# Side-chain swaps in an antibody against an AraC family regulator

The target is an AraC family transcriptional regulator from the Terrabacteria group: MIVYMNEHFRDPNLTIAKIAESSGYSLSHFSKAFKLYMGHSPISHLNRLRLSEARYLLHTTHLPFKEIALQCGFKNISTFTESFKQSIGILPKDYRKKYQTALVN

The starting antibody Fv, its heavy (H:) and light (L:) chains each numbered sequentially, is: VH: QVQLVQSGAEVKKPGESLKISCKGSGYTFTDYDIGWVRQKPGKGLEWVGIIFSGFGFIRYSPSFQGLVTFSADKSSSTAYLQWSSLQASDTAIYYCARAVKIEEKKGVGVWGQGTTVTVSS VL: QSVLTQPPSASGTPGQRVTISCSGGSSNIVYSGVNWYQQLPATAPKLLIYNDNKRPSGVSDRFSGSKSGTSASLAISGLQSVDEADYFCAAIDARTGTALFGGGTKLTVL

This is the structural model for those sequences.
């Protein structure tokens, strides 16, 4: 279940229902089992994976924010920006300004 | 002075585990990425991956995914690279390097001195 | 291109200007800062240029970097015998998130 999510989180059409189905579980059973094991909901975990990838791309690339959002599995830049600020506390542009690094020194 | 000091040379046999270290000093460890780079004897540089201990992320090169593990200890400002089962093809020098922030006026490139790992029967 | 291509060797005489190319593609050199590293014999690599054209503290202004389209270039002016080393370019492939090193260029000072 977690391996599948780690491999497919970039698909903007991925739903928790599709993940449960691919694992042979009902949505209800998947969500309950996932939360018991991980300590947070499946959707929260999916968002954590997407935002972790976004931070990596903000650190290491000059990609436009729209492209980062798309590559990370967000449906649009507005959803990405809002989710990023809620999780990190600053906008993607301010994050990039503070943390963008040269590749592998 | 910003420094990365790596653990000493290792001579191992195939199948053994190994954990090597990269200790940072002279800066706020959680503010910078640490990259790992491999260089086999007589060959060029290969990216192993990168770890950021601040907000936390790890990225492995596809060639190393599942073969190595990165970790860090914030309290000791130390990054680690480890293998659960070494192979002879892992024989190389392993460098850690601190990323330079693009907005930093006086960027300083910092590399560890390298850890030589020799894996042979 | 999903790789960074450098000439395997370059040469020059003291005082000359030498350039080393790094050829890539739209998914790496265009959307990534390009770094250059110098590796003297039997030593750790040293950052020479970062983010296409910036020099870190302690690097001579004889070294300069540039980028045009899908190619990057390292220039060394006033060539000196101590410049004899391997030189590597690096960038990230923004599509896959993979860091890439060029194969390296061995510079010989004649």
């Amino acid at each position: 279940m977690i391996v599948y999510m780690n491999e497919h989180f970039r698909d903007p059409n991925l739903t928790i229902a599709k993940i449960a189905e691919s694992s042979g579980y009902s949505l209800s059973h998947f969500s309950k089992a996932f939360k018991l094991y991980m300590g947070h909901s499946p959707i929260s975990h999916l968002n954590r994976l997407r935002l972790s990838e976004a931070r990596y791309l903000l650190h290491t690339t000059h990609l436009p924010f729209k492209e980062i959002a798309l590559q990370c599995g967000f449906k649009n830049i507005s959803t990405f920006t809002e989710s990023f600020k809620q999780s990190i506390g600053i906008l993607p542009k301010d994050y990039r300004k503070k943390y963008q690094t040269a590749l592998v020194n | 002075q910003v420094q990365l000091v790596q653990s000493g040379a290792e001579v191992k046999k195939p199948g053994e585990s190994l954990k090597i270290s990269c200790k940072g000093s002279g800066y706020t460890f959680t503010d910078y990425d640490i990259g790992w780079v491999r260089q086999k004897p007589g060959k060029g540089l290969e990216w192993v991956g990168i770890i950021f201990s601040g907000f936390g992320f790890i990225r492995y090169s596809p060639s190393f995914q599942g073969l190595v593990t990165f970790s860090a200890d914030k309290s000791s400002s130390t990054a680690y690279l480890q293998w659960s089962s070494l192979q002879a093809s892992d024989t190389a020098i392993y460098y850690c390097a601190r990323a330079v922030k693009i907005e930093e006026k006086k960027g300083v490139g910092v590399w560890g001195q390298g850890t030589t790992v020799t894996v042979s029967s | 291109q999903s790789v960074l291509t450098q000439p395997p060797s370059a040469s020059g005489t003291p005082g000359q200007r030498v350039t080393i190319s790094c050829s890539g593609g739209s998914s790496n050199i265009v959307y990534s800062g390009v770094n250059w590293y110098q590796q003297l014999p039997a030593t750790a690599p040293k950052l020479l240029i970062y983010n296409d054209n910036k020099r870190p503290s302690g690097v001579s202004d004889r070294f300069s970097g540039s980028k045009s389209g899908t190619s990057a270039s390292l220039a060394i002016s006033g060539l000196q015998s101590v410049d004899e080393a391997d030189y590597f370019c690096a960038a990230i492939d923004a599509r896959t998130g993979t860091a890439l090193f060029g194969g390296g260029t061995k510079l010989t000072v004649l």

Every structure and every shift in binding here comes from computation, not experiment.

1. We swap H:Phe57 to Gly in CDR-H2 and L:Tyr31 to Met in CDR-L1, which is predicted to diminish binding. The phenylalanine lies against target Arg55, Tyr56 and His59, the tyrosine against target Leu63 and Pro64. Losing both rings plausibly costs packing, though the variant cannot be placed reliably. The starting design remains the incumbent, our best so far.

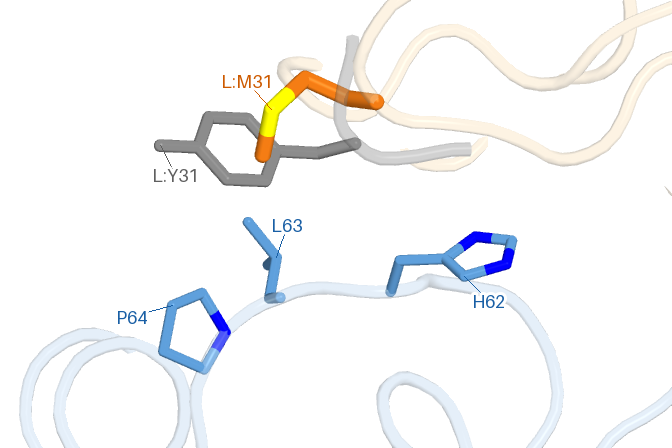
L:Tyr31 to Met beside target His62, Leu63 and Pro64, with the old side chain gray, the new one orange and the target blue. These views use one predicted model apiece and draw its polar contacts as dashes; the text follows the consensus of the predictions, so the two can differ.

2. H:Ile102 to Tyr in CDR-H3 comes with L:Ala99 to Val and L:Leu100 to Ala in CDR-L3, and the calculation disfavors them. The tyrosine keeps a backbone hydrogen bond to target Gln100 and adds packing on His62 and Ala102. L:99 moves from target Leu103 to Val104 and Asn105, while L:100 has no lasting contact either way. These contacts do not explain the loss.

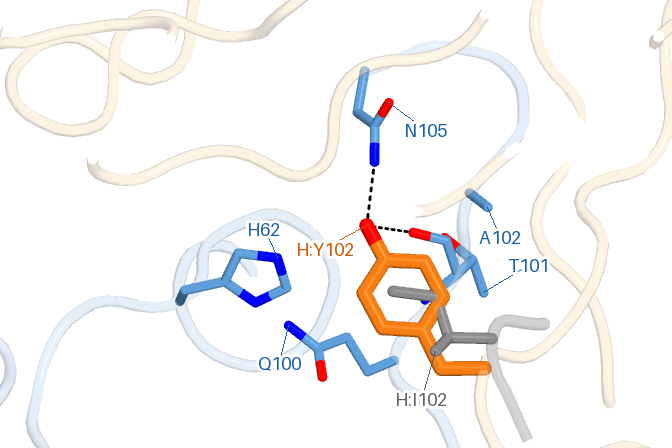
H:Ile102 to Tyr with target His62, Gln100, Thr101 and Ala102.

3. Swapping H:Asp33 to Leu in CDR-H1 and L:Gly97 to Ser in CDR-L3 is predicted to diminish binding sharply. Leucine cannot make the aspartate's hydrogen bonds to target His59 and Thr101, and serine may disturb a backbone that bonds to target Tyr56. Without a dependable model, either could be responsible.

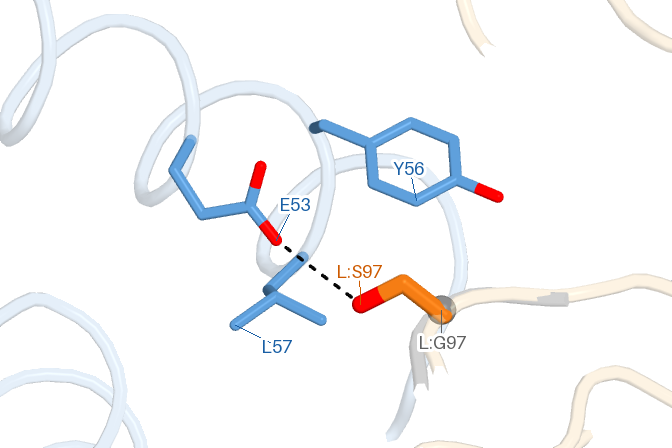
L:Gly97 to Ser near target Glu53, Tyr56 and Leu57.

4. H:Arg98 to Gly and H:Val100 to Ile in CDR-H3, with L:Ile92 to Val in CDR-L3, are predicted to boost binding. Glycine keeps the backbone bond to target Asn105. H:Ile100 only grazes target Ala102 and Asn105, where valine made backbone bonds, and L:Val92 holds target Leu103 but releases Thr60 and Thr61. The gain is not evident from these contacts. All three swaps enter the incumbent.

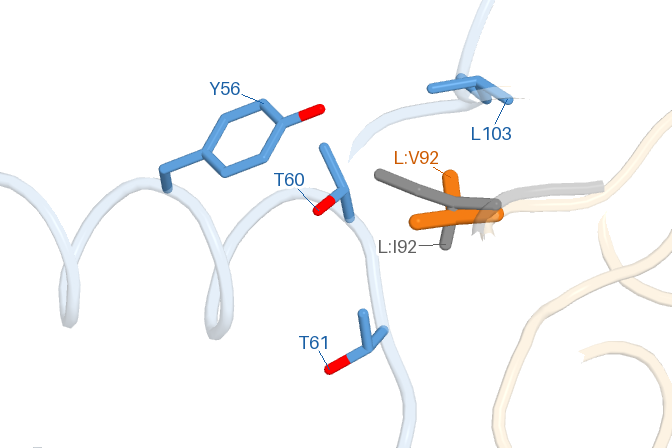
L:Ile92 to Val among target Tyr56, Thr60, Thr61 and Leu103.

5. This round combines H:Phe57 to Leu, L:Tyr31 to Met, L:Val92 to Ile and L:Ala94 to Val, and is strongly disfavored. No trustworthy pose emerges. The rings removed in round 1 go again, and valine may crowd the spot where CDR-L3's small alanine meets target Leu63 and Gln71.

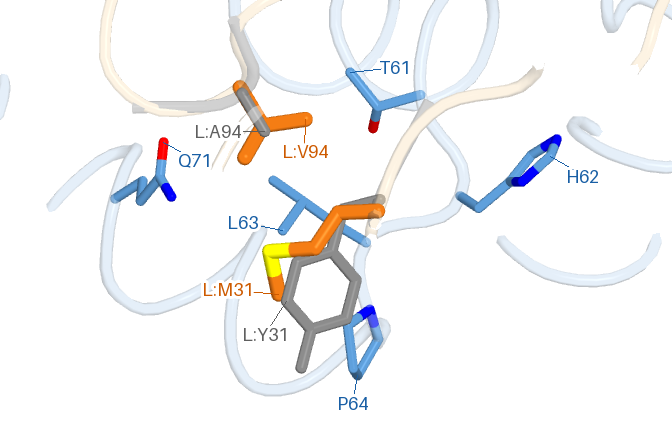
L:Tyr31 to Met and L:Ala94 to Val, overlaid on the incumbent's pose, near target Leu63, Pro64 and Gln71.

6. A large drop in binding is predicted for H:Phe55 to Thr, H:Ala99 to Tyr, H:Gly109 to Thr and L:Asn35 to Tyr. In CDR-H2, H:Phe55 covers target Ser52, Arg55 and His59, a stretch of helix that threonine probably cannot span. The other three sit lightly against the target's C-terminal tail, where extra bulk might clash. The variant's placement is uncertain.

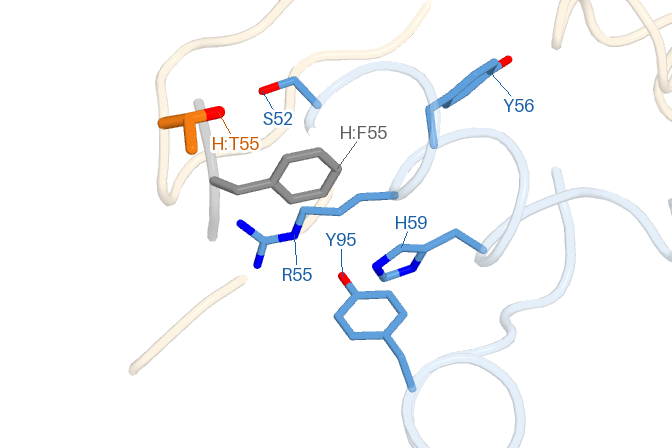
H:Phe55 to Thr, overlaid on the incumbent's pose, with target Ser52, Arg55 and His59.

7. Next come H:Phe55 to Gly and, in CDR-H3, H:Ala97 to Leu, H:Lys101 to Val and H:Gly109 to Leu. The calculation heavily disfavors them and finds no convincing complex. The ring on the helix disappears, as does the lysine against target Tyr99, while two small residues near target Asn105 grow. Lost packing and crowding may both contribute.

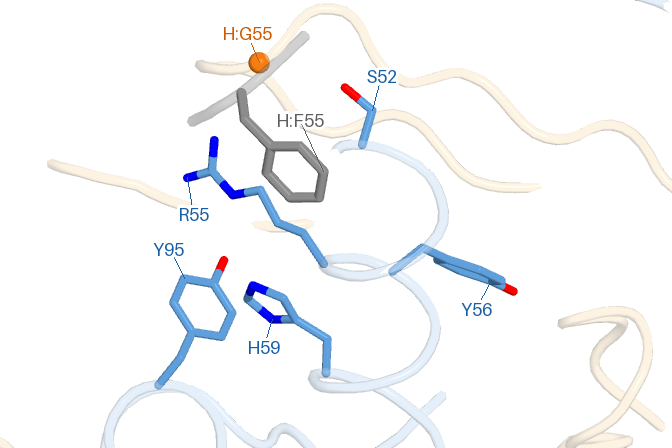
H:Phe55 to Gly, overlaid on the incumbent's pose, with target Ser52, Arg55 and His59.

8. H:Arg59 to Asn in CDR-H2 and H:Val110 to Thr in CDR-H3 are predicted to diminish binding greatly. Although close to the like charge of target Arg10, the arginine forms a salt bridge with Glu53 and rests on Tyr56. The valine merely brushes target Asn105, so losing the arginine seems the likelier cause, though there is no reliable pose to check.

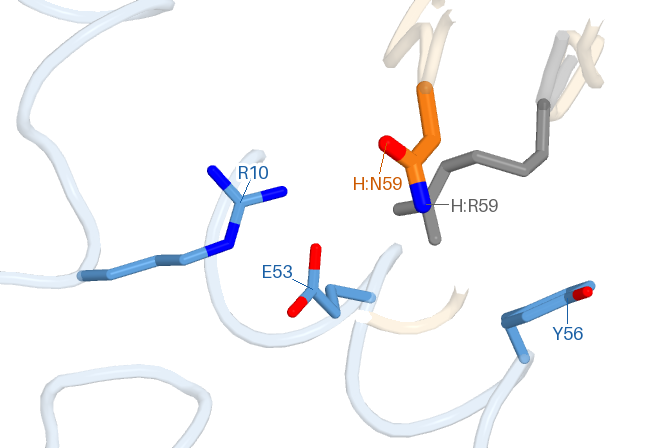
H:Arg59 to Asn beside target Arg10, Glu53 and Tyr56.

9. We try H:Phe52 to Tyr in CDR-H2 with L:Val92 to Ile and L:Arg95 to Lys in CDR-L3, and the set is strongly disfavored. In the incumbent, the phenylalanine contacts target Tyr56 and His59, the valine meets Leu103, and the arginine skims Gln71. The swaps are conservative and the new geometry is unresolved; perhaps the added hydroxyl lacks room.

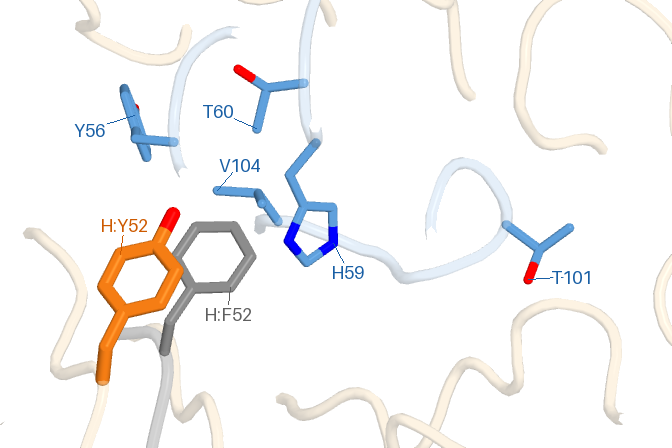
H:Phe52 to Tyr near target Tyr56, His59 and Thr60.

10. H:Asp33 to Met, H:Gly98 to Thr, H:Ala99 to Ser and H:Ile102 to Gln together diminish predicted binding. Methionine gains packing on target Tyr56, His59 and Thr60, and serine hydrogen-bonds to Thr101 and Ala102. However, H:98 loses its bond to target Asn105, and H:102 gives up both its packing and its backbone pairing with Gln100. Those losses may outweigh the gains.

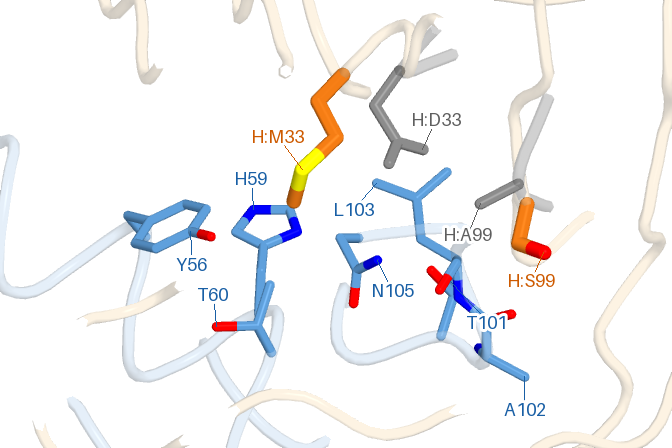
H:Ala99 to Ser and H:Asp33 to Met with target Tyr56, His59, Thr101 and Leu103.

11. The swaps are H:Phe52 to Tyr, H:Phe57 to Lys, H:Arg59 to Val and, in the framework, L:Tyr50 to Val. They are predicted to diminish binding steeply. CDR-H2 forfeits a ring against target Ser52 and Tyr56 along with the salt bridge to Glu53, which probably matters more than the framework's faint touch on Ala102. No pose is secure enough to confirm this.

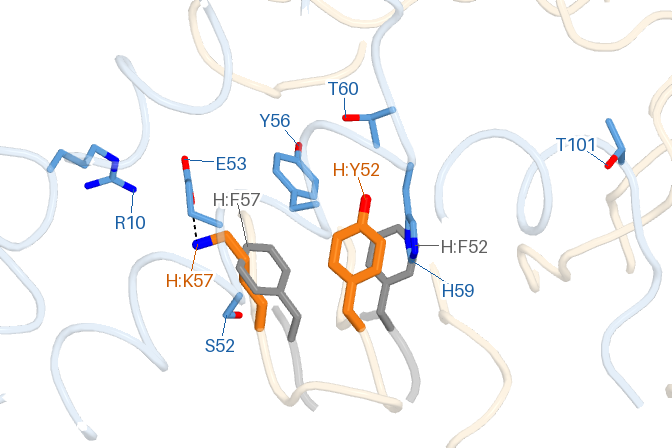
H:Phe57 to Lys and H:Phe52 to Tyr near target Ser52, Glu53, Tyr56 and His59.

12. H:Asp33 to Trp with H:Gly98 to Phe is disfavored by the calculation. Tryptophan reaches target Tyr56, but H:98 loses its bond to Asn105. Meanwhile H:Phe52 leaves target Tyr56 and His59, and H:Phe55 moves to His45, Arg48 and Leu49, suggesting that the bulky pair displaces the antibody.

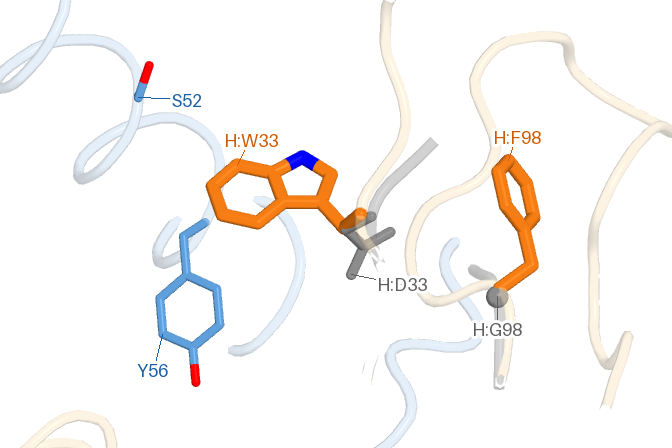
H:Asp33 to Trp and H:Gly98 to Phe near target Ser52 and Tyr56, with the incumbent overlaid on the new pose.

13. With H:Arg59 to Met, H:Gly98 to His, H:Ile100 to Tyr and L:Ala94 to Ser, predicted binding is greatly diminished. Methionine cannot keep the salt bridge to target Glu53, larger rings arrive beside the tail, and a polar group replaces the methyl against Leu63. Lacking a credible structure, we cannot separate these effects.

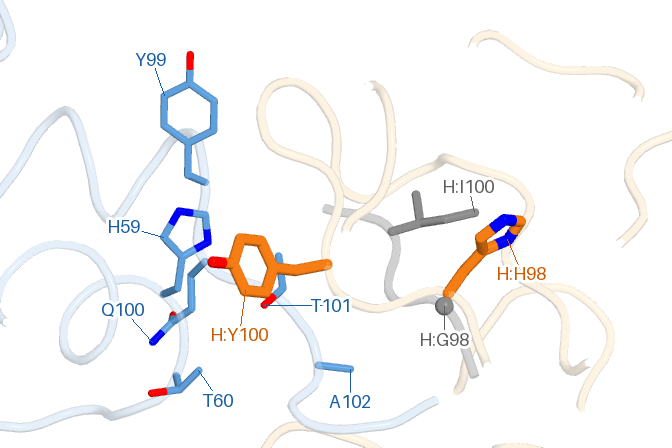
H:Ile100 to Tyr and H:Gly98 to His, overlaid on the incumbent's pose, near target Gln100, Thr101 and Ala102.

14. H:Phe55 to Glu and, in CDR-H3, H:Glu103 to Gly are disfavored. Where the ring packed on target Ser52, Arg55 and His59, glutamate makes only glancing contact, with no salt bridge to Arg55. H:103 stays marginal near target Lys97. This helix patch appears to prefer a broad nonpolar face to a complementary charge.

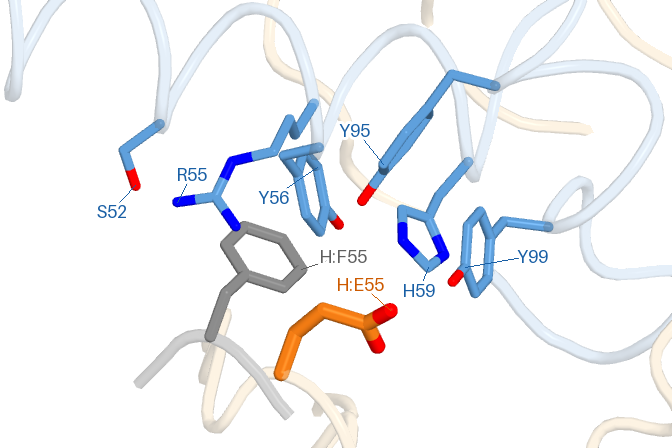
H:Phe55 to Glu with target Ser52, Arg55, His59 and Tyr95.

15. Changing H:Ala99 to Phe and L:Tyr31 to His is predicted to diminish binding. Histidine preserves the backbone bond to target His62 and contact with Leu63, but misses Pro64. Phenylalanine settles against target Ala102, Leu103 and Val104, while H:Ile102 loses packing on Thr101 and Ala102. Either loss could account for the result.

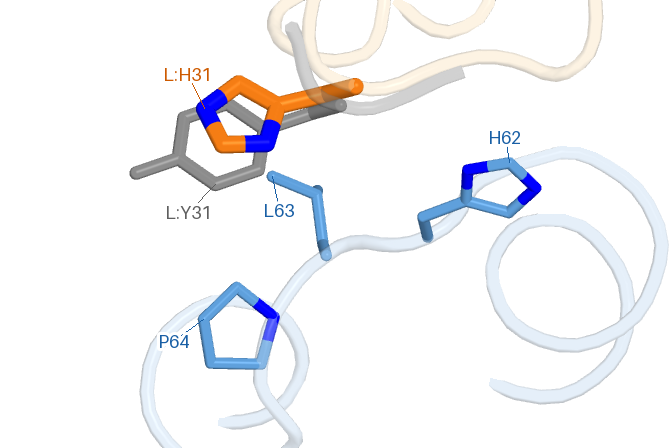
L:Tyr31 to His beside target His62, Leu63 and Pro64.

16. H:Phe55 to Glu now joins H:Ile100 to His and H:Gly109 to Ala, and the calculation strongly disfavors the trio, leaving its pose in doubt. The penalty exceeds that of round 14, hinting that H:100 or H:109 is sensitive despite only light contact with the target's tail. The incumbent is still the design from round 4.

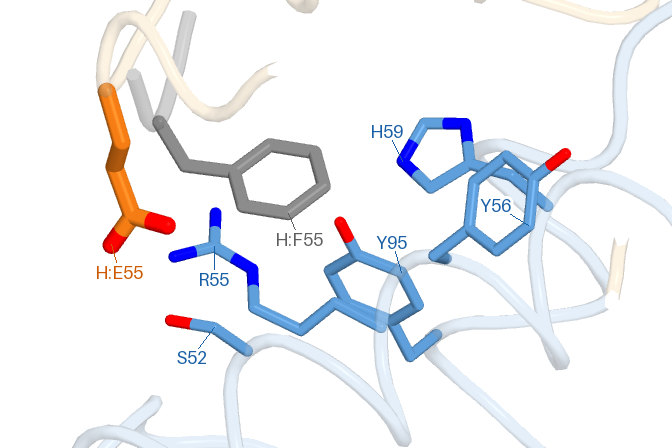
H:Phe55 to Glu, overlaid on the incumbent's pose, with target Ser52, Arg55 and His59.

17. We swap H:Asp33 to Tyr, H:Gly98 to Arg, L:Lys54 to Asn in CDR-L2 and L:Arg95 to Lys, and the calculation favors the result. Where aspartate hardly reached target Leu103, tyrosine lies against Tyr56, His59 and Leu103 and hydrogen-bonds to His59, although H:Phe52 loses its helix packing. The other new residues make little or no contact, so a ring bridging helix and tail is a plausible, though not isolated, cause. All four swaps carry forward.

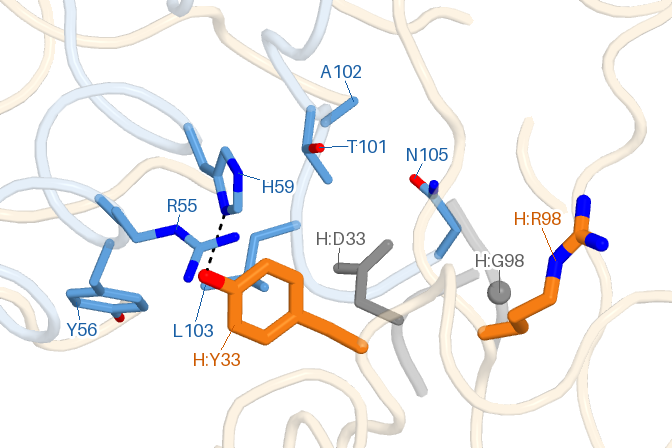
H:Asp33 to Tyr and H:Gly98 to Arg with target Tyr56, His59, Leu103 and Asn105.

18. H:Glu103 to Arg and L:Val92 to Ile are predicted to boost binding. Isoleucine contacts target Leu103 just as valine did, and arginine only skims Lys97 and Lys98, whereas glutamate rested on Lys98. Neither contacts nor charge explain the improvement. Both swaps are kept.

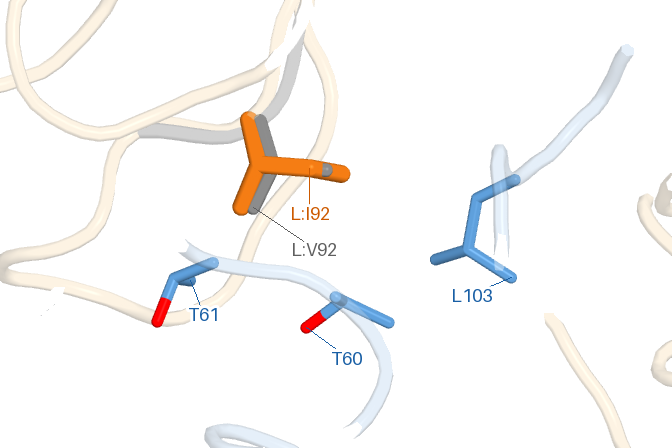
L:Val92 to Ile near target Thr60, Thr61 and Leu103.

That incumbent is the best design overall: VH: QVQLVQSGAEVKKPGESLKISCKGSGYTFTDYYIGWVRQKPGKGLEWVGIIFSGFGFIRYSPSFQGLVTFSADKSSSTAYLQWSSLQASDTAIYYCARAIKIREKKGVGVWGQGTTVTVSS VL: QSVLTQPPSASGTPGQRVTISCSGGSSNIVYSGVNWYQQLPATAPKLLIYNDNNRPSGVSDRFSGSKSGTSASLAISGLQSVDEADYFCAAIDAKTGTALFGGGTKLTVL

It differs from the start by H:Tyr33, H:Ile100, H:Arg103, L:Asn54 and L:Lys95. It is predicted to bind far better, with moderate confidence in the modelled interface.

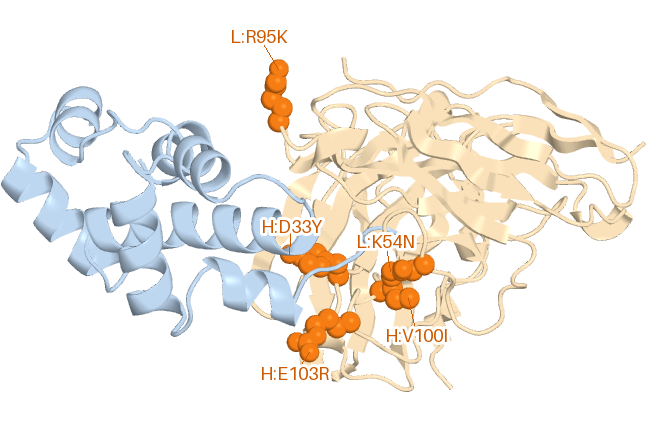
The final complex, with the target pale blue, the binder pale orange and side chains that differ from the start as orange spheres.

What does this target want? The predictions favor aromatic rings along its Ser52 to His59 helix face: H:Phe55, H:Phe57 and H:Tyr33, which also offers His59 a hydrogen bond. Alongside them, H:Arg59 supplies a positive charge for target Glu53. At the target's His62 to Pro64 loop, they favor the ring of L:Tyr31 and a small L:Ala94. The tail is held by backbone pairing from H:Ile100 and H:Ile102, hydrogen bonds from L:Asn35 and L:Tyr37, and nonpolar H:Ile50, H:Ala99 and L:Ile92 around target Leu103.

The predictions argue against removing those rings or the salt bridge, putting tyrosine at H:52, or enlarging H:Ala99 and H:Gly109 beside the tail. Because every round combines swaps, each of these preferences remains an inference.